# Shaping a minibinder against dihydrofolate reductase

The target, Limosilactobacillus dihydrofolate reductase: MVKIAFIWAEDEAGWIGKDNDMPWHLSADLKHFKHLTSGHPVIMGKNTYLSLGRPLPKRTNIVVTRQTTPIEGVTLVNGVNALTDLLANYGEDEEVFIIGGAHLFASTMSLATVLYRTVVEGDHHGDVKMAPIDYRTWQKVAERHLQATESDPACTFEKWVLNVKQN

The starting 66-residue minibinder: MDIERIFRRAIEDLLDLFENGRLSEEEARREYNEIMDRLEAIDDDLELFFSLARKFRRAVRRMRNR

The target site has a hydrophobic patch of Leu30, Phe33, Leu52, Leu56 and Pro57, bordered by acidic Asp21 and basic Lys34 and Arg54. The binder meets it with helices 2 and 3 and their connecting loop. All structures and binding effects here come from computation rather than experiment.

## The hydrophobic patch and its rim

Trial 1. Binder Leu46 touches target Phe33, Lys34, Pro57 and Arg59; binder Glu47 meets target Ser27 and Leu30; binder Phe50 covers target Leu30, Leu52 and Leu56. True or false: L46W, E47W and F50L together change predicted binding very little?

Result: False; predicted binding deteriorates. The variant cannot be placed reliably. Two tryptophans may crowd the patch while the smaller leucine underfills it, but their effects cannot be separated.

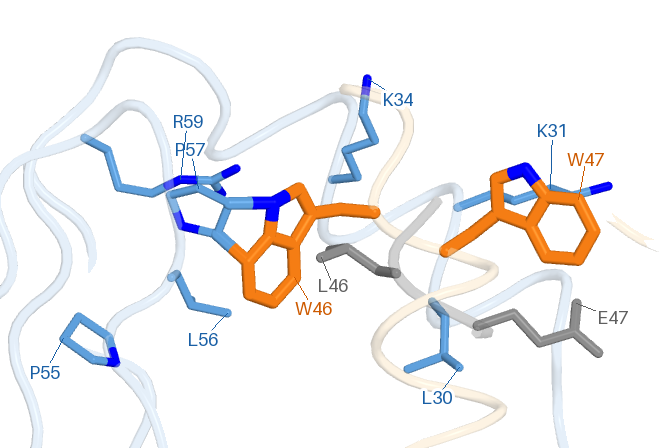
L46W and E47W near target Leu30, Lys34 and Pro57, with old side chains gray, new ones orange and target residues blue. Each close-up shows one of several predicted models, with close polar atoms joined by dashes; some don't hold up in repeat predictions, and the text doesn't count them.

Trial 2. Binder Met36 rests against target Arg54, while binder Arg57 forms a salt bridge with target Asp21 and a hydrogen bond to the target's Ser51 backbone. What's the computed verdict on M36K with R57M?

Result: Unfavorable: weaker predicted binding. The pose is uncertain, but placing lysine beside an arginine and removing a salt bridge are both plausible costs.

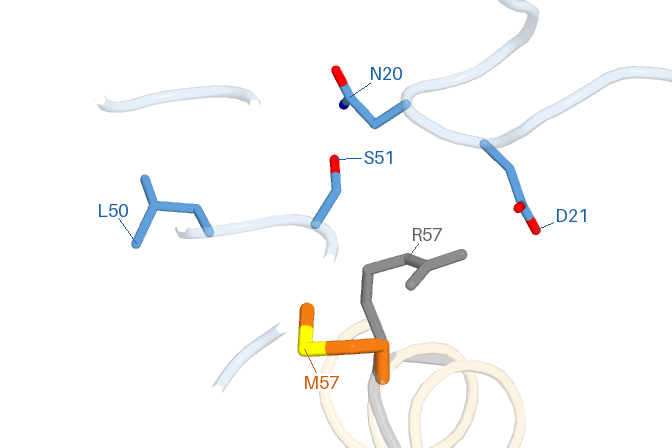
R57M, overlaid on the earlier design's pose, near target Asp21 and Ser51.

Trial 3. Binder Met36 lies against target Arg54, and binder Glu47 against target Ser27 and Leu30. True or false: M36W with E47H strengthens predicted binding?

Result: False; modelled binding gets weaker. No dependable pose emerges. Rigid rings may fit poorly where flexible side chains sat. The starting design remains the current lead.

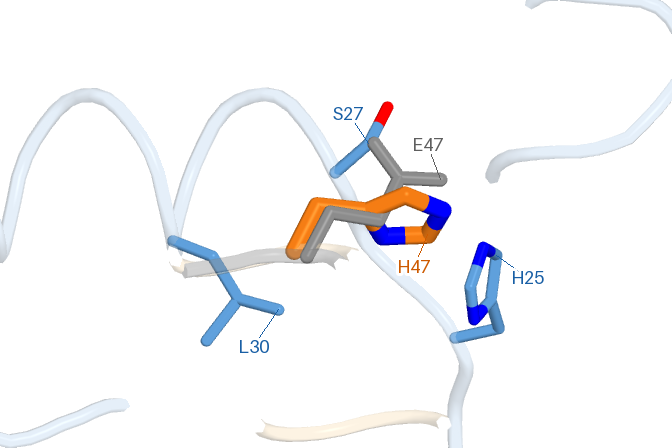
E47H beside target His25, Ser27 and Leu30.

Trial 4. Binder Asn20 has no stable target contact, binder Tyr32 touches target Arg54, and binder Phe49 lies across target Arg54, Leu56 and Pro57. What impact do N20G, Y32M and F49W have on predicted binding strength?

Result: Predicted strength increases, and all three substitutions enter the current lead. Binder Trp49 keeps the old contacts and adds target Pro55, while binder Gly20 and Met32 make no lasting contact. The broader ring probably covers the target loop better, though its contribution is not isolated.

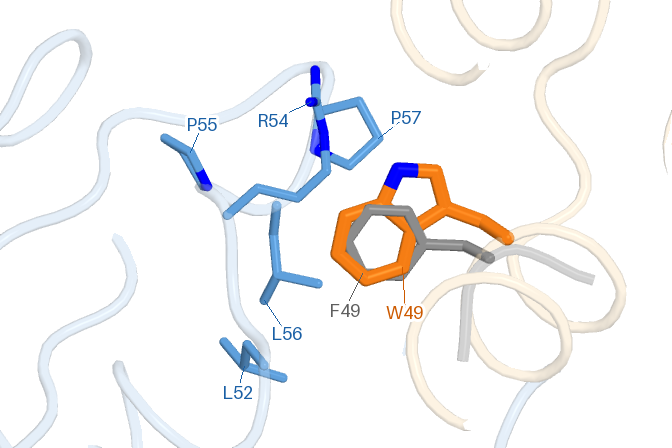
F49W against target Arg54, Pro55, Leu56 and Pro57.

## Charged contacts at target Asp21 and Arg54

Trial 5. Binder Ser51 has no regular target partner, and binder Arg58 pairs with target Asp21. How do S51I and R58K change modelled binding?

Result: They leave predicted binding about as is, and neither is kept. Binder Ile51 gains no partner, binder Lys58 only grazes target Asp21, and binder Arg61 loses its hydrogen bond to the target's Asp19 backbone. These contacts may contribute little.

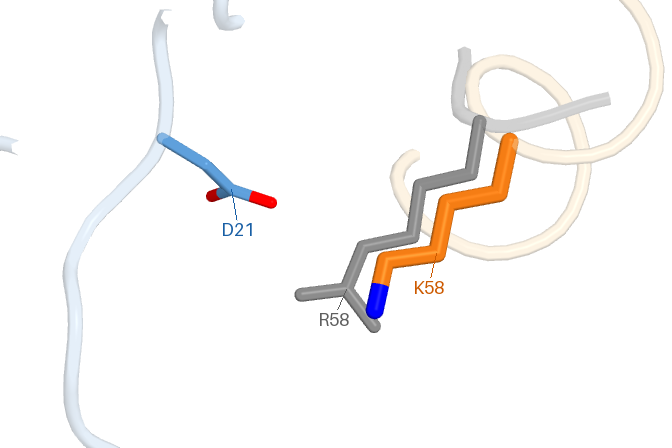
R58K beside target Asp21.

Trial 6. Binder Asp37 forms a salt bridge with target Arg54, while binder Asp45 just brushes target Lys34. Hypothetically, would D37F with D45E make binding worse or better?

Result: Worse, by prediction. Binder Phe37 hardly reaches target Arg54, and binder Glu45 remains marginal. The binder also loses Asp44's backbone hydrogen bond to target Lys34, Glu47's contact with target Leu30 and Arg61's bond to target Asp19. The missing salt bridge is a likely contributor.

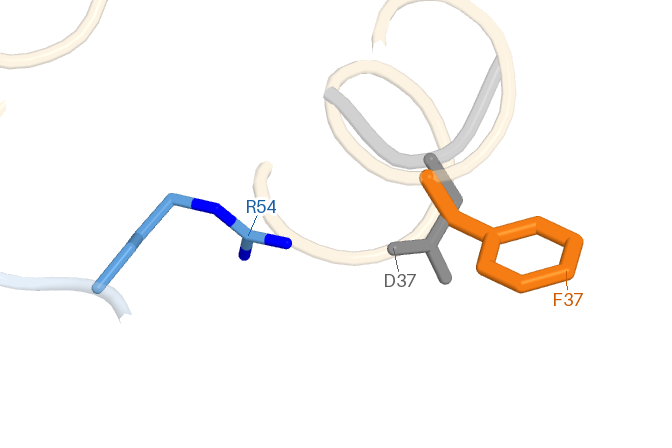
D37F beside target Arg54.

Trial 7. Binder Arg58 pairs with target Asp21, and binder Arg61 bonds to the target's Asp19 backbone. True or false: compared with the current lead, R58Y with R61N changes predicted binding very little?

Result: True, as computed, so the current lead stays. Binder Tyr58 hydrogen-bonds to target Asp21, perhaps compensating for the salt bridge. Binder Asn61 has no stable partner, and binder Glu47 no longer nestles against target Ser27.

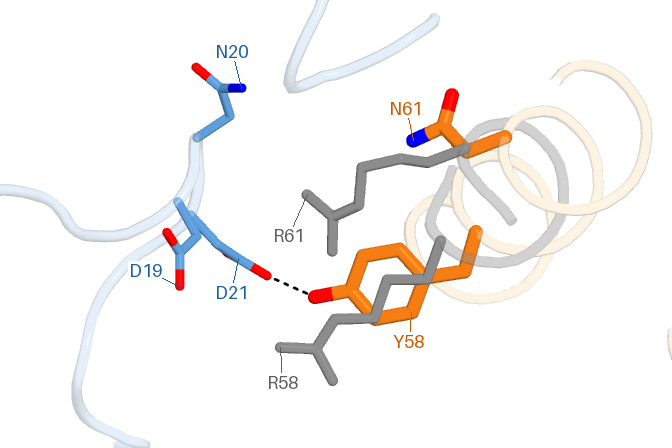
R58Y and R61N near target Asp19, Asn20 and Asp21.

## Binder helix 2 and the polar side chains of helix 3

Trial 8. Binder Glu40 forms a salt bridge with target Arg54 and touches target Pro57. Binder Glu47 hydrogen-bonds to target Ser27 and touches target Leu30. What's the computed verdict on E40R with E47P?

Result: Strongly unfavorable: much weaker predicted binding, with no trustworthy pose. The reversed charge probably repels target Arg54, while proline cannot make glutamate's side-chain hydrogen bond and may distort helix 3.

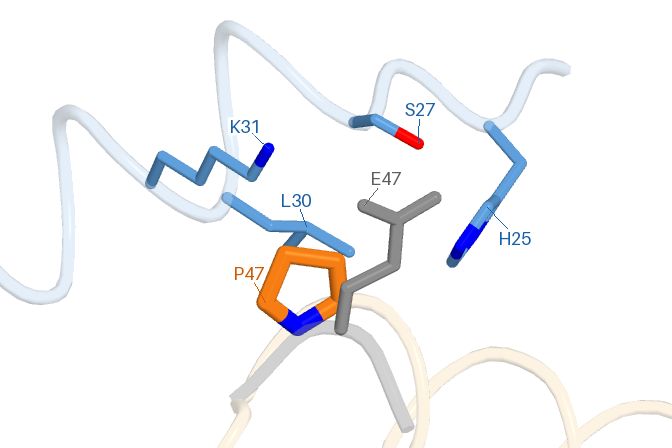
E47P near target Ser27, Leu30 and Lys31.

Trial 9. Binder Glu40 engages target Arg54 and Pro57, while binder Ala53 skims target Leu52. True or false: E40D with A53L strengthens predicted binding?

Result: False; modelled binding is essentially unchanged, and neither is kept. Binder Asp40 retains both contacts and adds a backbone hydrogen bond with target Lys58. Binder Leu53 reaches target Arg54, while binder Arg61 releases target Asp19. Keeping the negative charge may make this pair tolerable.

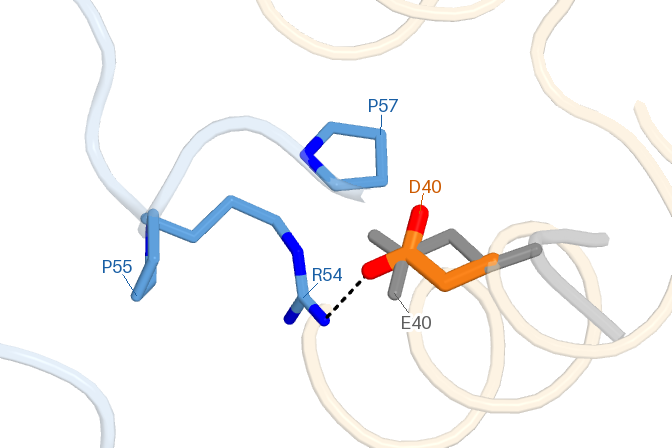
E40D beside target Arg54, Pro55 and Pro57.

Trial 10. Binder Met36 and Glu40 both contact target Arg54, the latter through a salt bridge. What impact do M36Y and E40W have on predicted binding strength?

Result: Predicted strength decreases sharply, and the binder's placement becomes uncertain. The substitutions remove an acidic partner for target Arg54, and the two rings may crowd its loop.

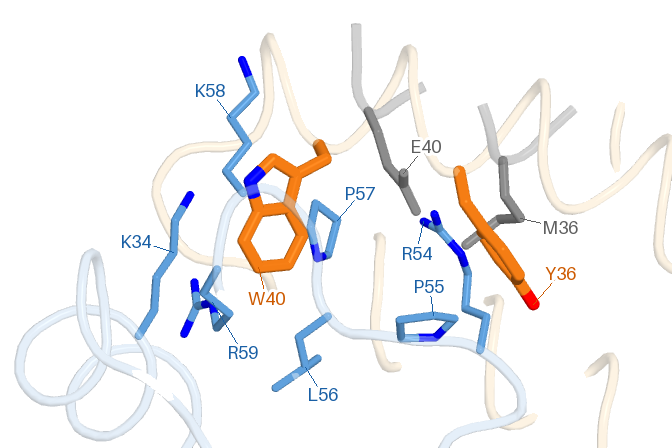
E40W and M36Y near target Lys34 and the loop from Arg54 to Arg59.

Trial 11. Binder Leu15, in helix 1, has no lasting target contact, while binder Arg61 bonds to the target's Asp19 backbone. Briefly, how do L15V and R61L change modelled binding?

Result: They boost predicted binding, and both join the current lead. Neither new side chain consistently touches the target, so the contacts do not explain the gain. The bond to target Asp19 appears dispensable.

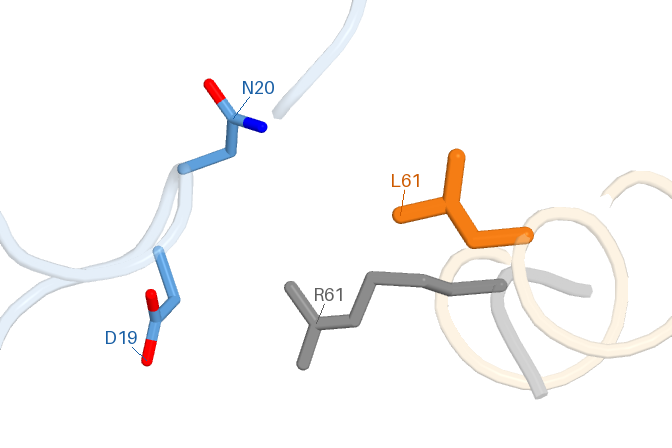
R61L near target Asp19 and Asn20.

Trial 12. Binder Glu40 pairs with target Arg54, and the binder's own Arg54 pairs with target Asp21. Hypothetically, would E40D with R54K make binding worse or better?

Result: Worse, as modelled. Yet both salt bridges survive, binder Asp40 and Asp44 gain contacts with target Lys58, and binder Trp49 reaches target Leu52, so the contacts offer no explanation. Comparison with trial 9 suggests that either R54K is costly or A53L masked a cost of E40D.

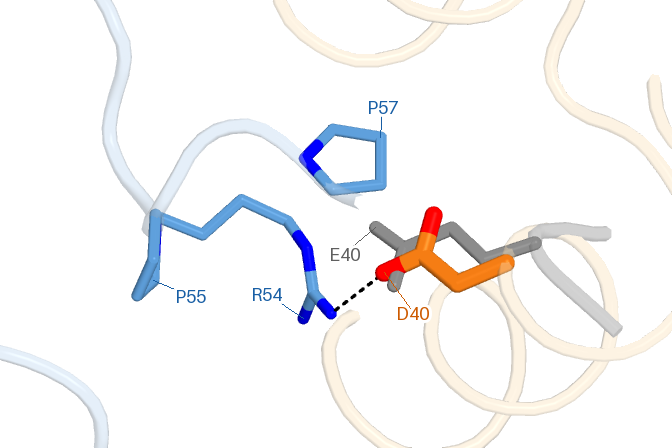
E40D with target Arg54, Pro55 and Pro57.

Trial 13. Binder Glu27 lacks a stable target partner, and binder Arg58 pairs with target Asp21. True or false: E27Q with R58K changes predicted binding very little?

Result: True, by prediction, and the current lead stands. Binder Gln27 gains no contact, while binder Lys58 keeps the salt bridge. With trials 5 and 7, this suggests that position 58 is tolerant.

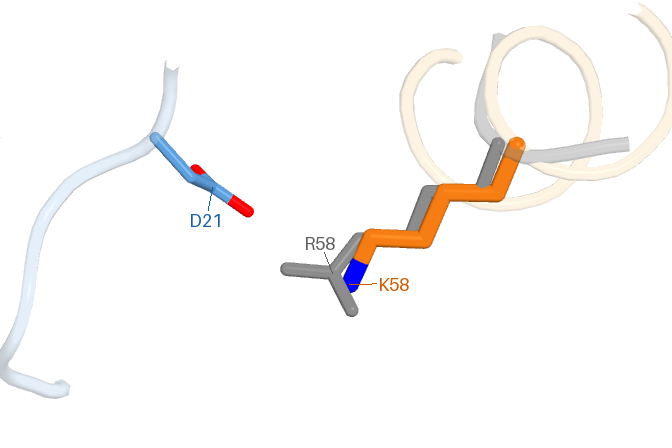
R58K with target Asp21.

Trial 14. Binder Asp37 and Glu40 each form a salt bridge with target Arg54. What's the computed verdict on D37R with E40L?

Result: Very unfavorable: far weaker predicted binding, and no reliable pose. Removing both acids and adding a positive charge probably turns attraction to target Arg54 into repulsion.

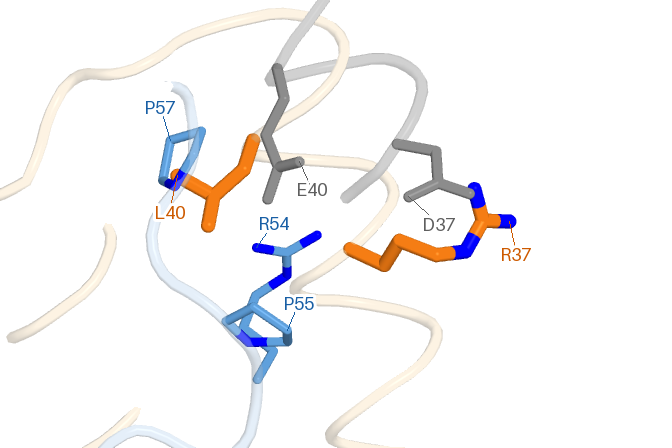
E40L and D37R near target Arg54, Pro55 and Pro57.

## The binder's connecting loop and neighboring helices

Trial 15. Binder Arg29 grazes target Gly53, while binder Asp44, in the loop, holds target Lys34 through a salt bridge and a backbone hydrogen bond. True or false: R29Q with D44Y strengthens predicted binding?

Result: False; modelled binding gets much weaker. Binder Tyr44 keeps the backbone bond and reaches target Pro57 and Arg59, but loses the salt bridge. Binder Gln29 has no stable contact, and binder Leu46 leaves target Pro57. Lost charge and disturbed packing may be responsible, even though binder Asp43 now pairs with target Lys34.

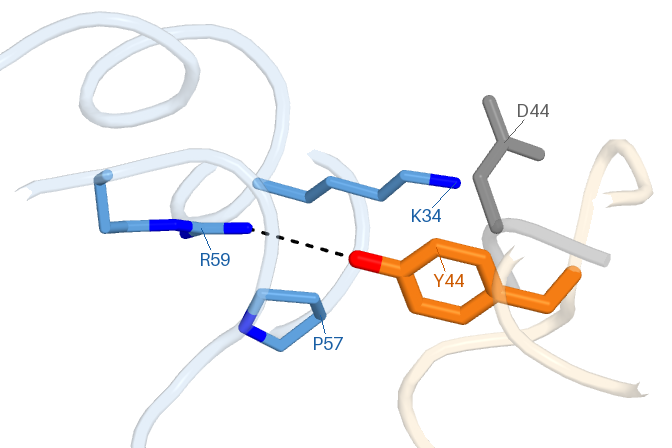
D44Y among target Lys34, Pro57 and Arg59.

Trial 16. Binder Leu39 has no regular target contact, and binder Ala53 scarcely reaches target Leu52. What impact do L39F and A53M have on predicted binding strength?

Result: Predicted strength increases, and both are kept. Binder Met53 lies against target Gly53 and Arg54, while binder Trp49 loses target Pro55. Methionine may fill space that alanine left open, though binder Phe39, which has no stable target contact, could help within the fold.

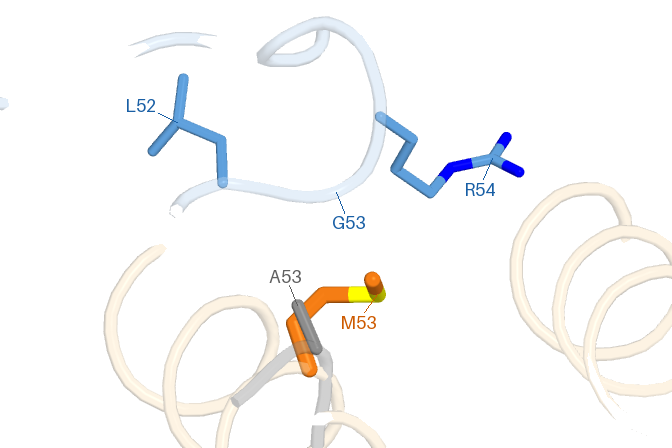
A53M beside target Leu52, Gly53 and Arg54.

## The whole interface

The best design overall: MDIERIFRRAIEDLVDLFEGGRLSEEEARREMNEIMDRFEAIDDDLELWFSLMRKFRRAVLRMRNR

It carries L15V, N20G, Y32M, L39F, F49W, A53M and R61L. Its predicted binding is far better than the starting design's, and its interface is modelled with confidence.

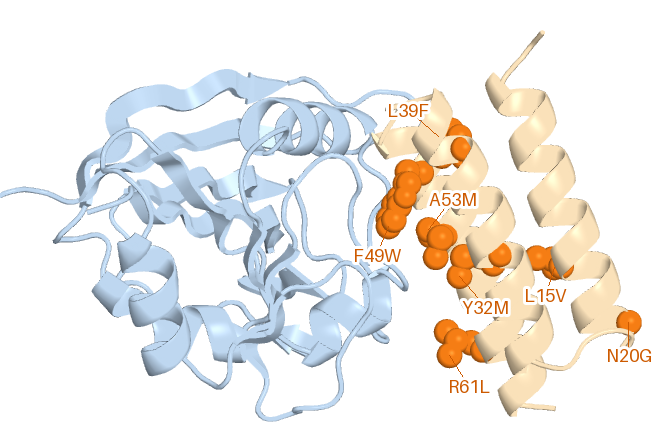
The final complex, with the target pale blue, the binder pale orange and side chains that differ from the start as orange spheres.

The predictions favor a hydrophobic center of binder Leu46, Trp49, Phe50 and Met53, covering the target's patch and adjoining loop. Around it, they favor complementary charges: acids at binder positions 37 and 40 for target Arg54, with flexible Met36 alongside; aspartate at 44 for target Lys34; and arginines at 54 and 57 for target Asp21. Binder Glu47 suits target Ser27, whereas binder position 58 tolerates change and 61 needs no contact.

Because the substitutions come in groups, these individual preferences are inferences. The predictions most clearly disfavor removing or reversing the binder's negative charges at 37, 40 and 44, and also weigh against bulky rings at 36, 46 and 47 and proline at 47.